The starting design was a 73-residue, four-helix minibinder, modelled against ribose 5-phosphate isomerase A from Bacillota.

Target sequence: MKKKCAQKALEMIENGMIVGLGGGSTVALLIEEIEKHRKRIQAVTPSRDTLRLCIQHHIPVLPLELTEETDLAFDGCDELDAELNALKSCGGIHTQEKIAACMAKEYVLLADEGKYHETLTFSYPVTVEVLPPAYACVKKCLEQMGAVVTERRSAQKAGVLVSDYGNYLLEAKFSSVENIGELSLKLDQVPGLTGHSLFYRIASKAIIAGSDGMEIIKSEQPGFRRKEIRRKTNAEI

Starting binder sequence: SLLARFIRNYFRERFIANAGNRDALYEIFIEFLAHLTGGTEDETRRYYEDNGVDLEALFRSFVAFSKAILGLN

Co-folded model of the target and the binder:
């Protein structure tokens, strides 16, 4: 399934593109396919693991901080729904993943069918990135929103796990979410919450690989590209 | 970010001391890219050139970003 998904994603990639490449096993297979088919691209990635894979597979990497826009970006997710809302909770790099999504003209989610639901179930927590001095404040705000909040930890390292930016990683588990957009807005407004794993209507497309083939879902209105649509309309007026 | 960490942790004093010296700043830029790729500076230049990267444009972006991070302007 993942290899077929990566092969379908490869069909969208043309020589000369700047391509965003997220983390995870499906993107790792896509990197192999890019090299195998000799696609001449430049890559941008929020993931250190993907950075190493790009170098190993002879794909030049542009620094994320120095890249204003990508033609196309691919990433996996933990869950997605029919409106292309997604949770990207497990990787702990959702902040830079969302930045990479914003930079892309087209942001494409790659998933196996088991990750798709008609509406997000929130079986995964929303992972949040928190400035250290805001720990108690953010935790309280999330609890007031109805979350059970836990710290992300590993047996291999003492203390709360931190992001690439040195911020705490917390898990906000919601038992139910009636309005995904409202939750997303509330999360975006919490002081000291620098990023979260809820990708509300950000992806423009999803490629979902199943046992019986692949399904492509397209968004009617991608979240970060409204300025480009408005500019074209202004030129026509 | 990776680039901001390199500038602040490894290159701050060199960048500031050489802010008007393009060749010195270009060497800092190539050292950063070499760290990213895991190769020598010569291998790194060749790697990006062989893959069609516009190193001059990337260098200009690197300088602008570094000045912003270091509070130079």
């Amino acid at each position: 399934m993942k290899k077929k998904c990566a092969q379908k994603a490869l069909e969208m990639i043309e020589n000369g593109m700047i391509v965003g490449l997220g983390g995870g096993s499906t993107v790792a297979l896509l990197i192999e396919e890019i090299e195998k088919h000799r696609k001449r691209i430049q890559a941008v990635t929020p993931s250190r693991d993907t950075l190493r894979l790009c170098i190993q597979h002879h794909i030049p990497v542009l620094p994320l901080e120095l890249t204003e826009e990508t033609d196309l970006a691919f990433d996996g997710c933990d869950e997605l729904d029919a409106e292309l809302n997604a949770l990207k909770s497990c990787g702990g790099i959702h902040t830079q993943e969302k930045i990479a999504a914003c930079m892309a003209k087209e942001y494409v989610l790659l998933a196996d069918e088991g990750k798709y639901h008609e509406t997000l179930t929130f079986s995964y927590p929303v992972t949040v990135e928190v400035l250290p001095p805001a720990y108690a404040c953010v935790k309280k705000c999330l609890e007031q929103m109805g979350a059970v909040v836990t710290e992300r930890r590993s047996a291999q390292k003492a203390g709360v796990l931190v992001s690439d930016y040195g911020n705490y990683l917390l898990e906000a588990k919601f038992s139910s979410v009636e309005n995904i957009g409202e939750l997303s807005l509330k999360l975006d407004q919490v002081p000291g919450l620098t990023g979260h794993s809820l990708f509300y209507r950000i992806a423009s497309k999803a490629i979902i690989a199943g046992s019986d083939g692949m399904e492509i879902i397209k968004s009617e209105q991608p979240g970060f590209r409204r300025k480009e649509i408005r500019r074209k309309t202004n030129a026509e007026i | 970010s990776l680039l901001a960490r390199f500038i602040r942790n490894y290159f701050r004093e060199r960048f500031i001391a050489n802010a008007g010296n393009r060749d010195a700043l270009y060497e800092i830029f190539i050292e950063f890219l070499a760290h990213l790729t895991g190769g020598t500076e010569d291998e790194t230049r060749r790697y990006y050139e062989d893959n069609g990267v516009d190193l001059e444009a990337l260098f200009r972006s690197f300088v602008a970003f570094s000045k912003a991070i270091l509070g130079l302007n």

The binder sat along a largely hydrophobic target loop running from Ile59 to Leu66. Its N-terminus hydrogen-bonded to target Glu65, helix 2 met target Leu51 and Pro63, and helix 4 covered target Leu66. From helix 3, binder Tyr47 and Tyr48 hydrogen-bonded to the loop's backbone.

All structures were computed, and each substitution's effect was inferred from those predictions rather than measured. Each design was built on and compared with the baseline, the best design up to that point.

## Design 1: F65V

F65V, in helix 4, left predicted affinity essentially unchanged. Binder Phe65 had rested against target Glu65 and Leu66, whereas valine reached only Leu66. A smaller hydrophobic side chain apparently sufficed, but the starting design remained the baseline.

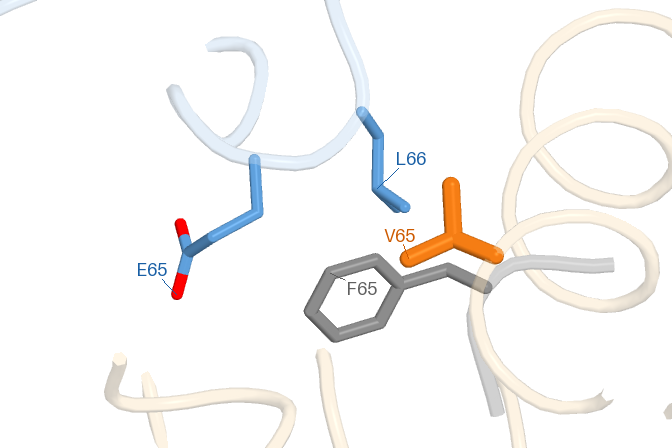
F65V beside target Glu65 and Leu66, with the old side chain in gray, the new one in orange and target residues in blue. The close-ups each come from a single predicted structure, whose polar contacts are dashed; the text counts only contacts that most of the models share.

## Design 2: L58K

L58K, also in helix 4, was expected to reduce affinity sharply and was dropped. Binder Leu58 had nestled against target Pro63 and Leu66, and the lysine variant could not be placed reliably on the target. Burying a charge against these nonpolar residues was probably too costly.

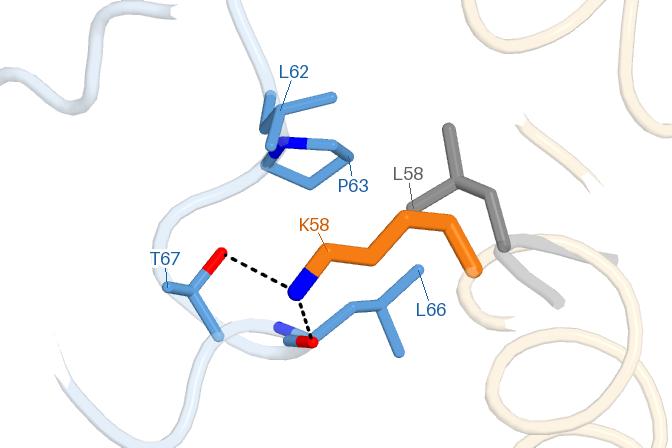
L58K with target Leu62, Pro63, Leu66 and Thr67.

## Design 3: F62I

F62I brought a large predicted loss and was discarded. Binder Phe62 had only grazed target Leu66, yet with isoleucine the binding arrangement became uncertain. So slight a contact did not explain the result, though the ring may have helped hold helix 4 in position.

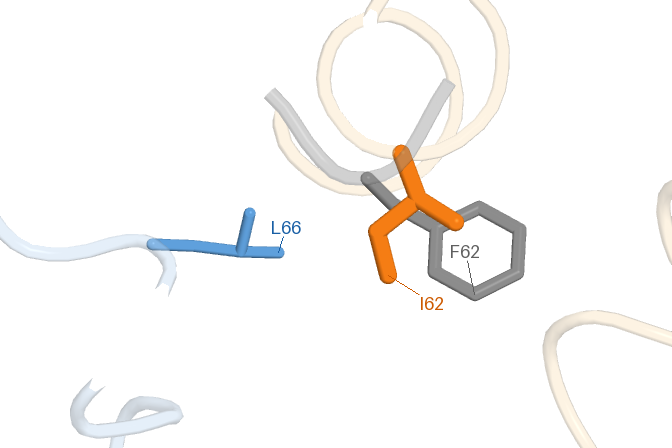
F62I near target Leu66.

## Design 4: N51Y

N51Y, in helix 3, was predicted to destabilize the complex and was not kept. Binder Asn51 had lain against target Pro60, while the variant gave no dependable model of the interface. The bulky ring may have lacked room there.

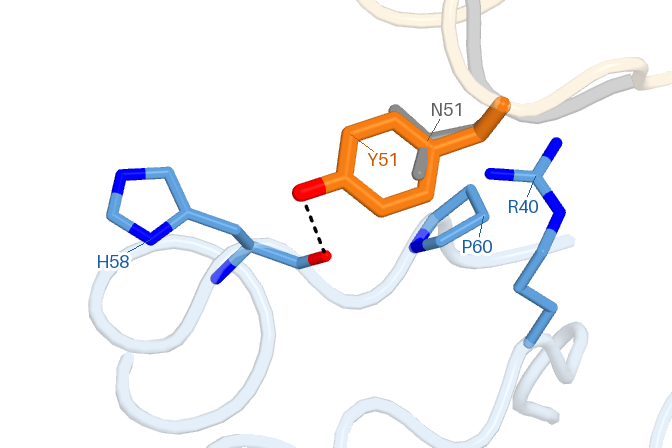
N51Y with target Arg40, His58 and Pro60.

## Design 5: L36F

L36F, in helix 2, was expected to enhance affinity and entered the baseline. Binder Leu36 had reached only target Leu51, but phenylalanine also met target Val61, Leu62 and Pro63. The ring seemed to fill a hydrophobic space between the target's helix and loop. Elsewhere, binder Tyr47 added contact with target Ile55 and a hydrogen bond to the backbone of target Val61.

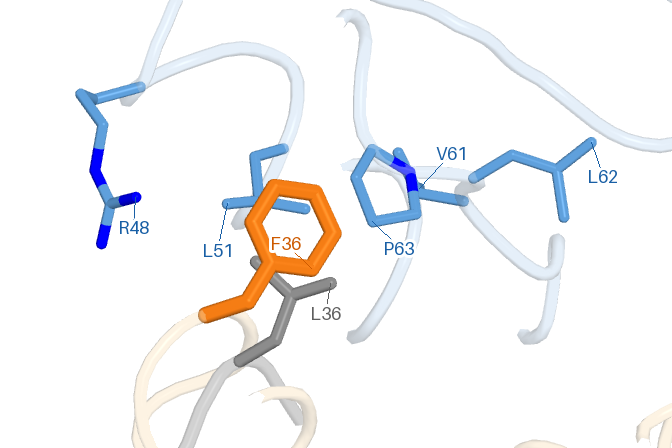
L36F among target Arg48, Leu51, Val61, Leu62 and Pro63.

## Design 6: L58V

L58V was predicted to be about neutral, so the baseline kept leucine. Valine gave up target Pro63 but still touched target Leu62 and Leu66. Taken with the lysine result, this suggested that nonpolar character mattered more here than exact size.

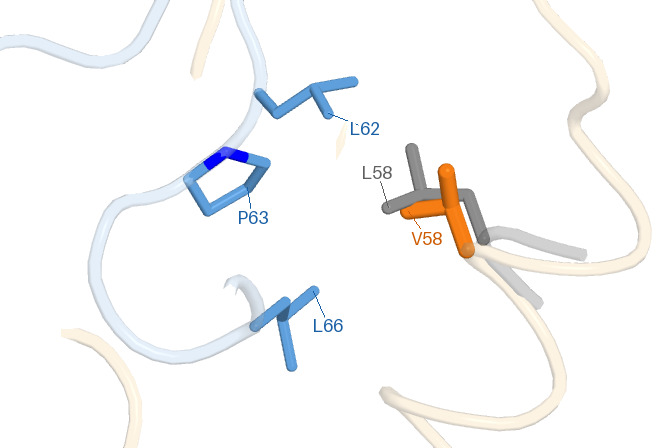
L58V beside target Leu62, Pro63 and Leu66.

## Design 7: F36Y

With F36Y, expected affinity hardly moved, and phenylalanine stayed. Tyrosine preserved the contacts with target Leu51, Val61 and Pro63, losing that with Leu62. The shared aromatic ring probably did most of the work, and the hydroxyl offered no evident advantage.

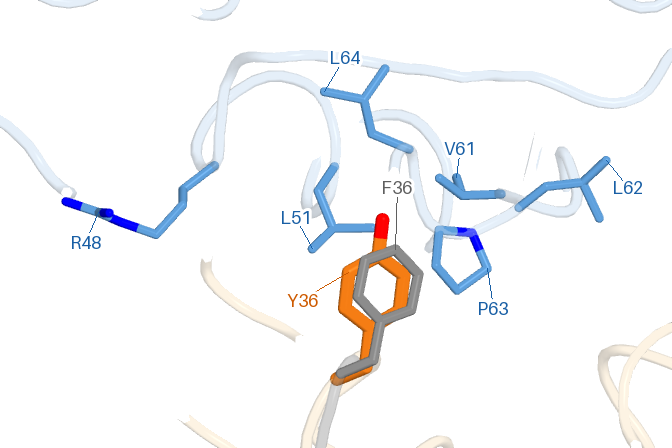
F36Y with target Arg48, Leu51 and Val61 through Leu64.

## Design 8: L3F

L3F, in helix 1, gave neither a clear predicted gain nor a loss, and the baseline stood. Binder Leu3 had touched target Glu65 and Leu66 and hydrogen-bonded through its backbone to Glu65. Phenylalanine made no consistent contact, and binder Leu2 also lost its bond to that glutamate. These N-terminal interactions therefore appeared to contribute little.

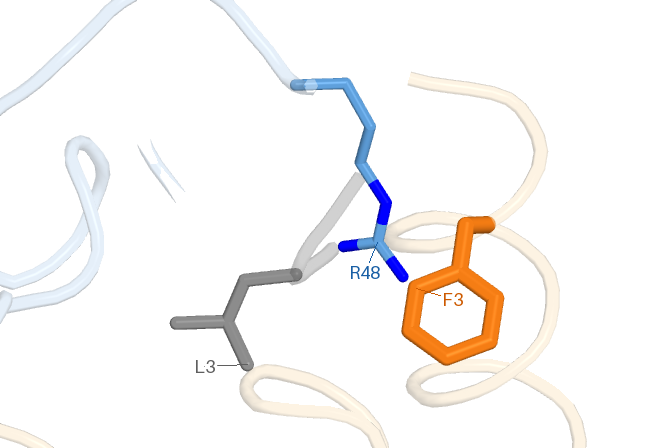
L3F with target Arg48, the old binder superimposed on the new pose.

## Design 9: Y47W+Y48I+N51Q

Y47W+Y48I+N51Q, all in helix 3, was predicted to destabilize the complex severely and was rejected. Binder Tyr47 had contacted target Ile55, Ile59 and Pro60, both tyrosines had bonded to the target backbone, and binder Asn51 had adjoined target Pro60. No trustworthy placement emerged for the variant. Removing both tyrosine hydroxyls was a plausible cause, but the three effects could not be separated.

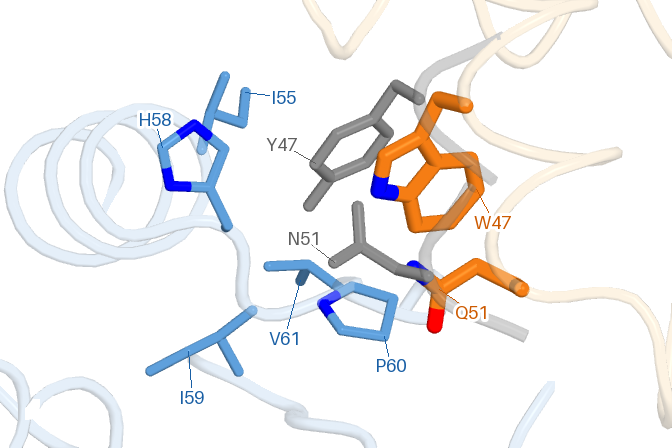
Y47W and N51Q with target Ile55 and His58 through Val61, the variant superimposed on the earlier design's pose.

## Design 10: F36G

F36G produced a large predicted loss and went no further. Glycine removed the ring that had spanned target Leu51, Val61, Leu62 and Pro63, and the binder's position became unresolved. Lost hydrophobic packing was the likely reason, perhaps compounded by glycine's tendency to loosen helices.

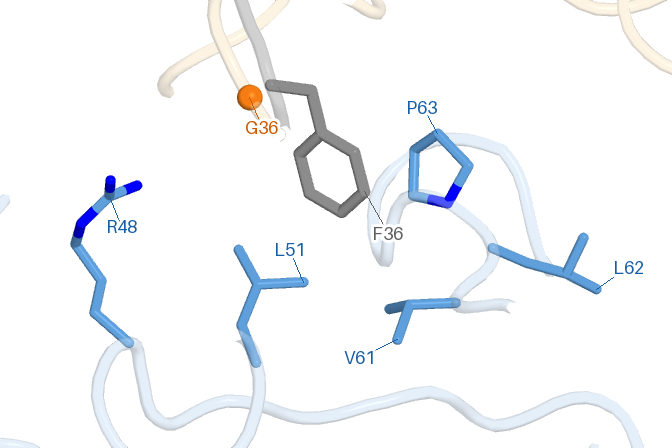
F36G among target Arg48, Leu51, Val61, Leu62 and Pro63.

## Design 11: S61Y

S61Y, in helix 4, was expected to reduce affinity, so serine was retained. Binder Ser61 had only brushed target Leu66, whereas tyrosine lay against target Leu66 and Glu68 and hydrogen-bonded to the latter. These added contacts left the outcome unexplained, a reminder that a larger interface need not be a more favorable one.

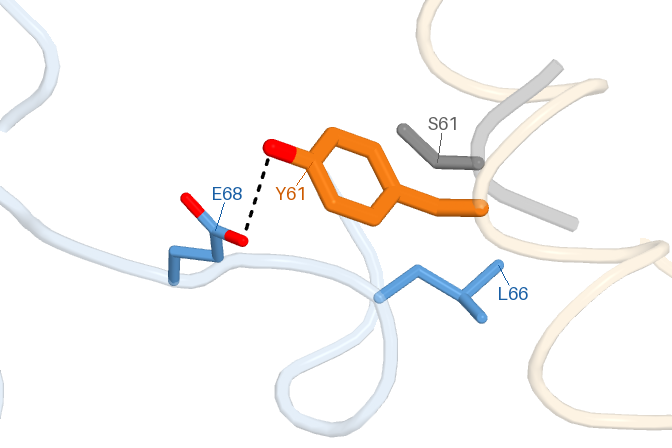
S61Y beside target Leu66 and Glu68.

## Design 12: G39L

G39L, in the loop after helix 2, yielded a large predicted gain and joined L36F in the baseline. Binder Gly39 had made no lasting contact, but leucine reached Ile55 on the target's helix. Covering that nonpolar side chain probably extended the hydrophobic interface, and replacing glycine may also have steadied the binder's loop.

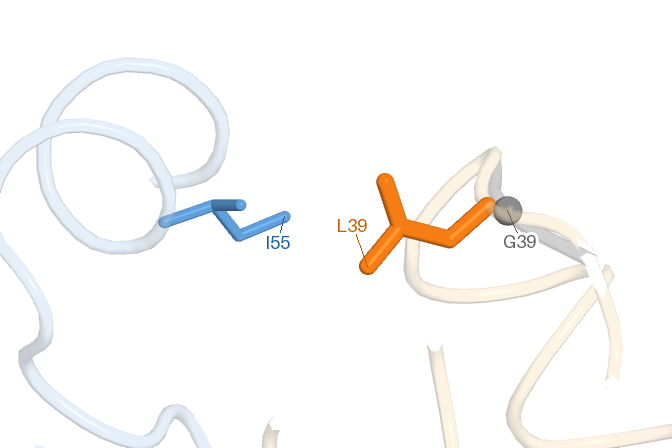
G39L next to target Ile55.

## Design 13: F11A+N51G+F65V

F11A+N51G+F65V was predicted to stabilize the complex, and all three were carried forward. Binder position 11, in helix 1, had no regular target contact before or after. Binder Gly51 nearly lost touch with target Pro60, and binder Val65 kept target Leu66 while releasing Glu65.

Meanwhile, binder Tyr48 gained packing against target Val61, and binder Val53 against target Gln42 and Leu62. Trimming position 51 might have let these neighbors settle closer, but no single substitution could be credited, and F65V alone had earlier been neutral.

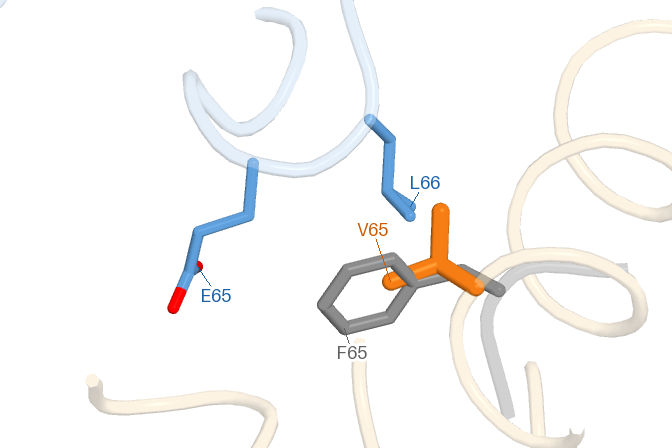
F65V with target Glu65 and Leu66.

## Design 14: L3Y+D50W+V65F

L3Y+D50W+V65F led to a predicted loss and was set aside. Binder Tyr3 still met target Glu65 and Leu66 but lacked leucine's backbone hydrogen bond. In helix 3, binder Trp50 skimmed target Arg40, where aspartate had made no persistent contact, and binder Phe65 touched target Leu66 as valine had. The cause was unclear, especially since L3F had shed the same hydrogen bond without evident cost.

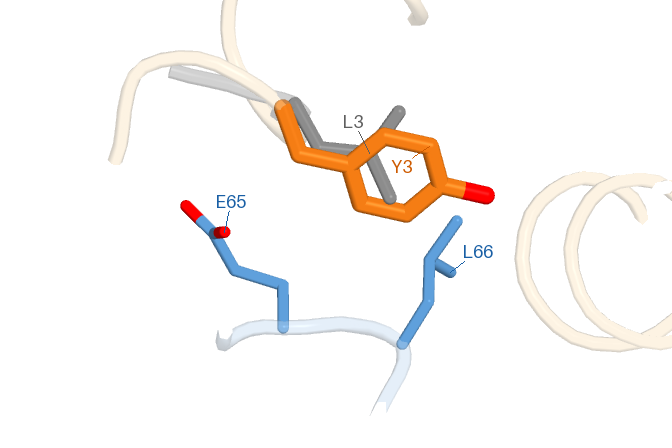
L3Y beside target Glu65 and Leu66.

## Design 15: Y48W

Y48W was expected to reduce affinity greatly, and the baseline kept tyrosine. Both side chains lay against target Val61 and hydrogen-bonded to its backbone. The visible difference was elsewhere, as binder Leu39 lost contact with target Ile55. The larger indole may have shifted the binder enough to disturb that packing.

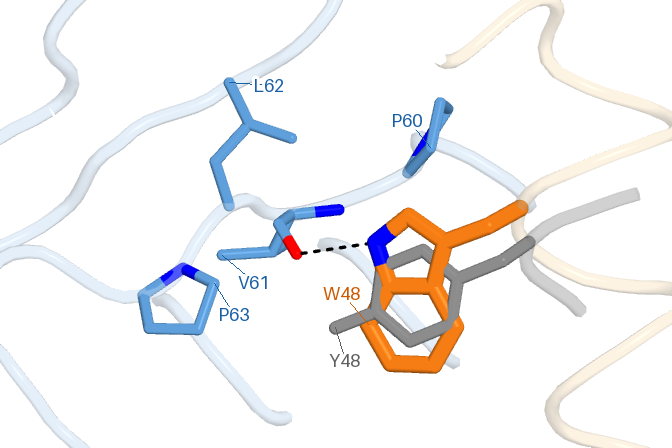
Y48W with target Pro60, Val61, Leu62 and Pro63.

## Design 16: D50E

D50E made no appreciable difference to predicted affinity and was not adopted. Neither binder Asp50 nor its replacement consistently engaged the target, so lengthening the side chain while keeping its charge presumably altered little.

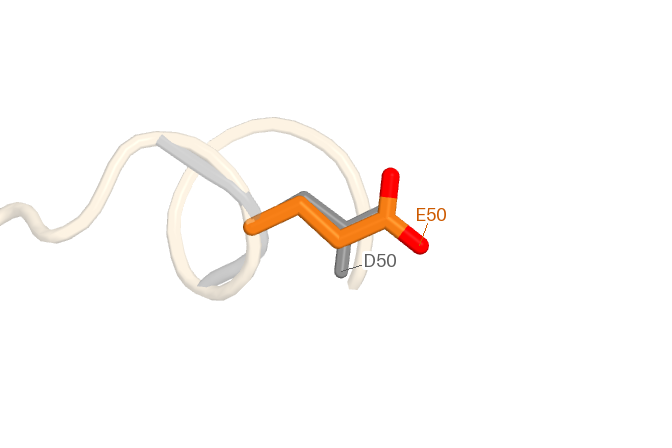
D50E, with no target residue near enough to be drawn.

## Design 17: Y10H+F36D+L39M

Y10H+F36D+L39M was predicted to destabilize the complex and was not carried forward. Binder position 10, in helix 1, stayed off the interface. Binder Asp36 kept a backbone hydrogen bond to target Arg48 and added a salt bridge with it, but lost the ring's hydrophobic contacts. Binder Met39 scarcely reached target Ile55. The salt bridge probably could not repay the lost packing, although no substitution was tested alone.

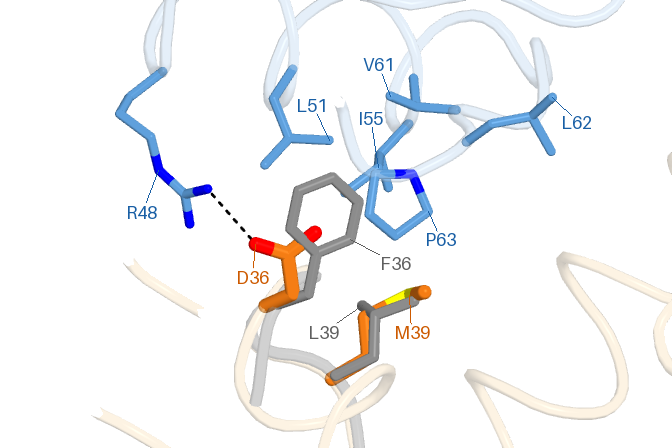
F36D and L39M with target Arg48, Leu51, Ile55 and Val61 through Pro63.

## The final design

The best design overall was design 13, which differed from the start by F11A+L36F+G39L+N51G+F65V. It represented a large predicted gain, and its interface was modelled with confidence.

Final binder sequence: SLLARFIRNYARERFIANAGNRDALYEIFIEFLAHFTGLTEDETRRYYEDGGVDLEALFRSFVAVSKAILGLN

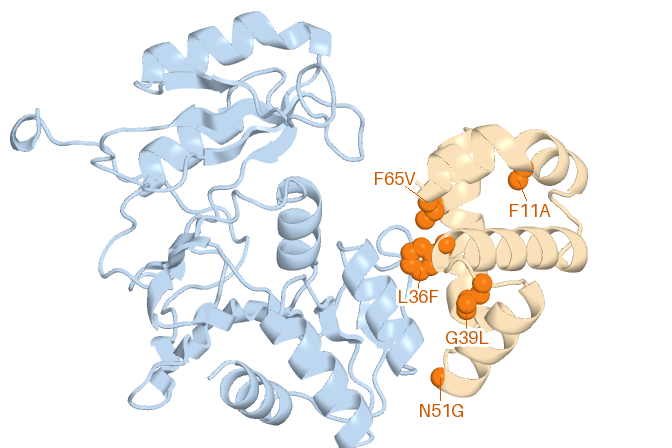
The whole final complex, with the target in pale blue, the binder in pale orange and side chains that differ from the start as orange spheres.

## What the target wanted from a binder

The predictions favored hydrophobic coverage of the target's loop and adjacent helix, together with hydrogen bonds to the loop's backbone. On the binder, that meant phenylalanine or tyrosine at position 36 to span target Leu51, Val61 and Pro63, and leucine at 39 to cover target Ile55. Binder Tyr47 and Tyr48 supplied the bonds to the backbone of target Ile59 and Val61. In helix 4, leucine or valine at 58 suited target Leu62 and Leu66, binder Phe62 was worth preserving, and valine sufficed at 65.

The predictions disfavored lysine at binder position 58, glycine at 36, tryptophan at 48, isoleucine at 62, and tyrosine at 51 or 61. Aspartate at 36 and replacement of both helix 3 tyrosines also fared poorly, though only in combined designs. Added polar contacts at the edge of the site brought no evident benefit, so the priority was close nonpolar packing around those two tyrosines.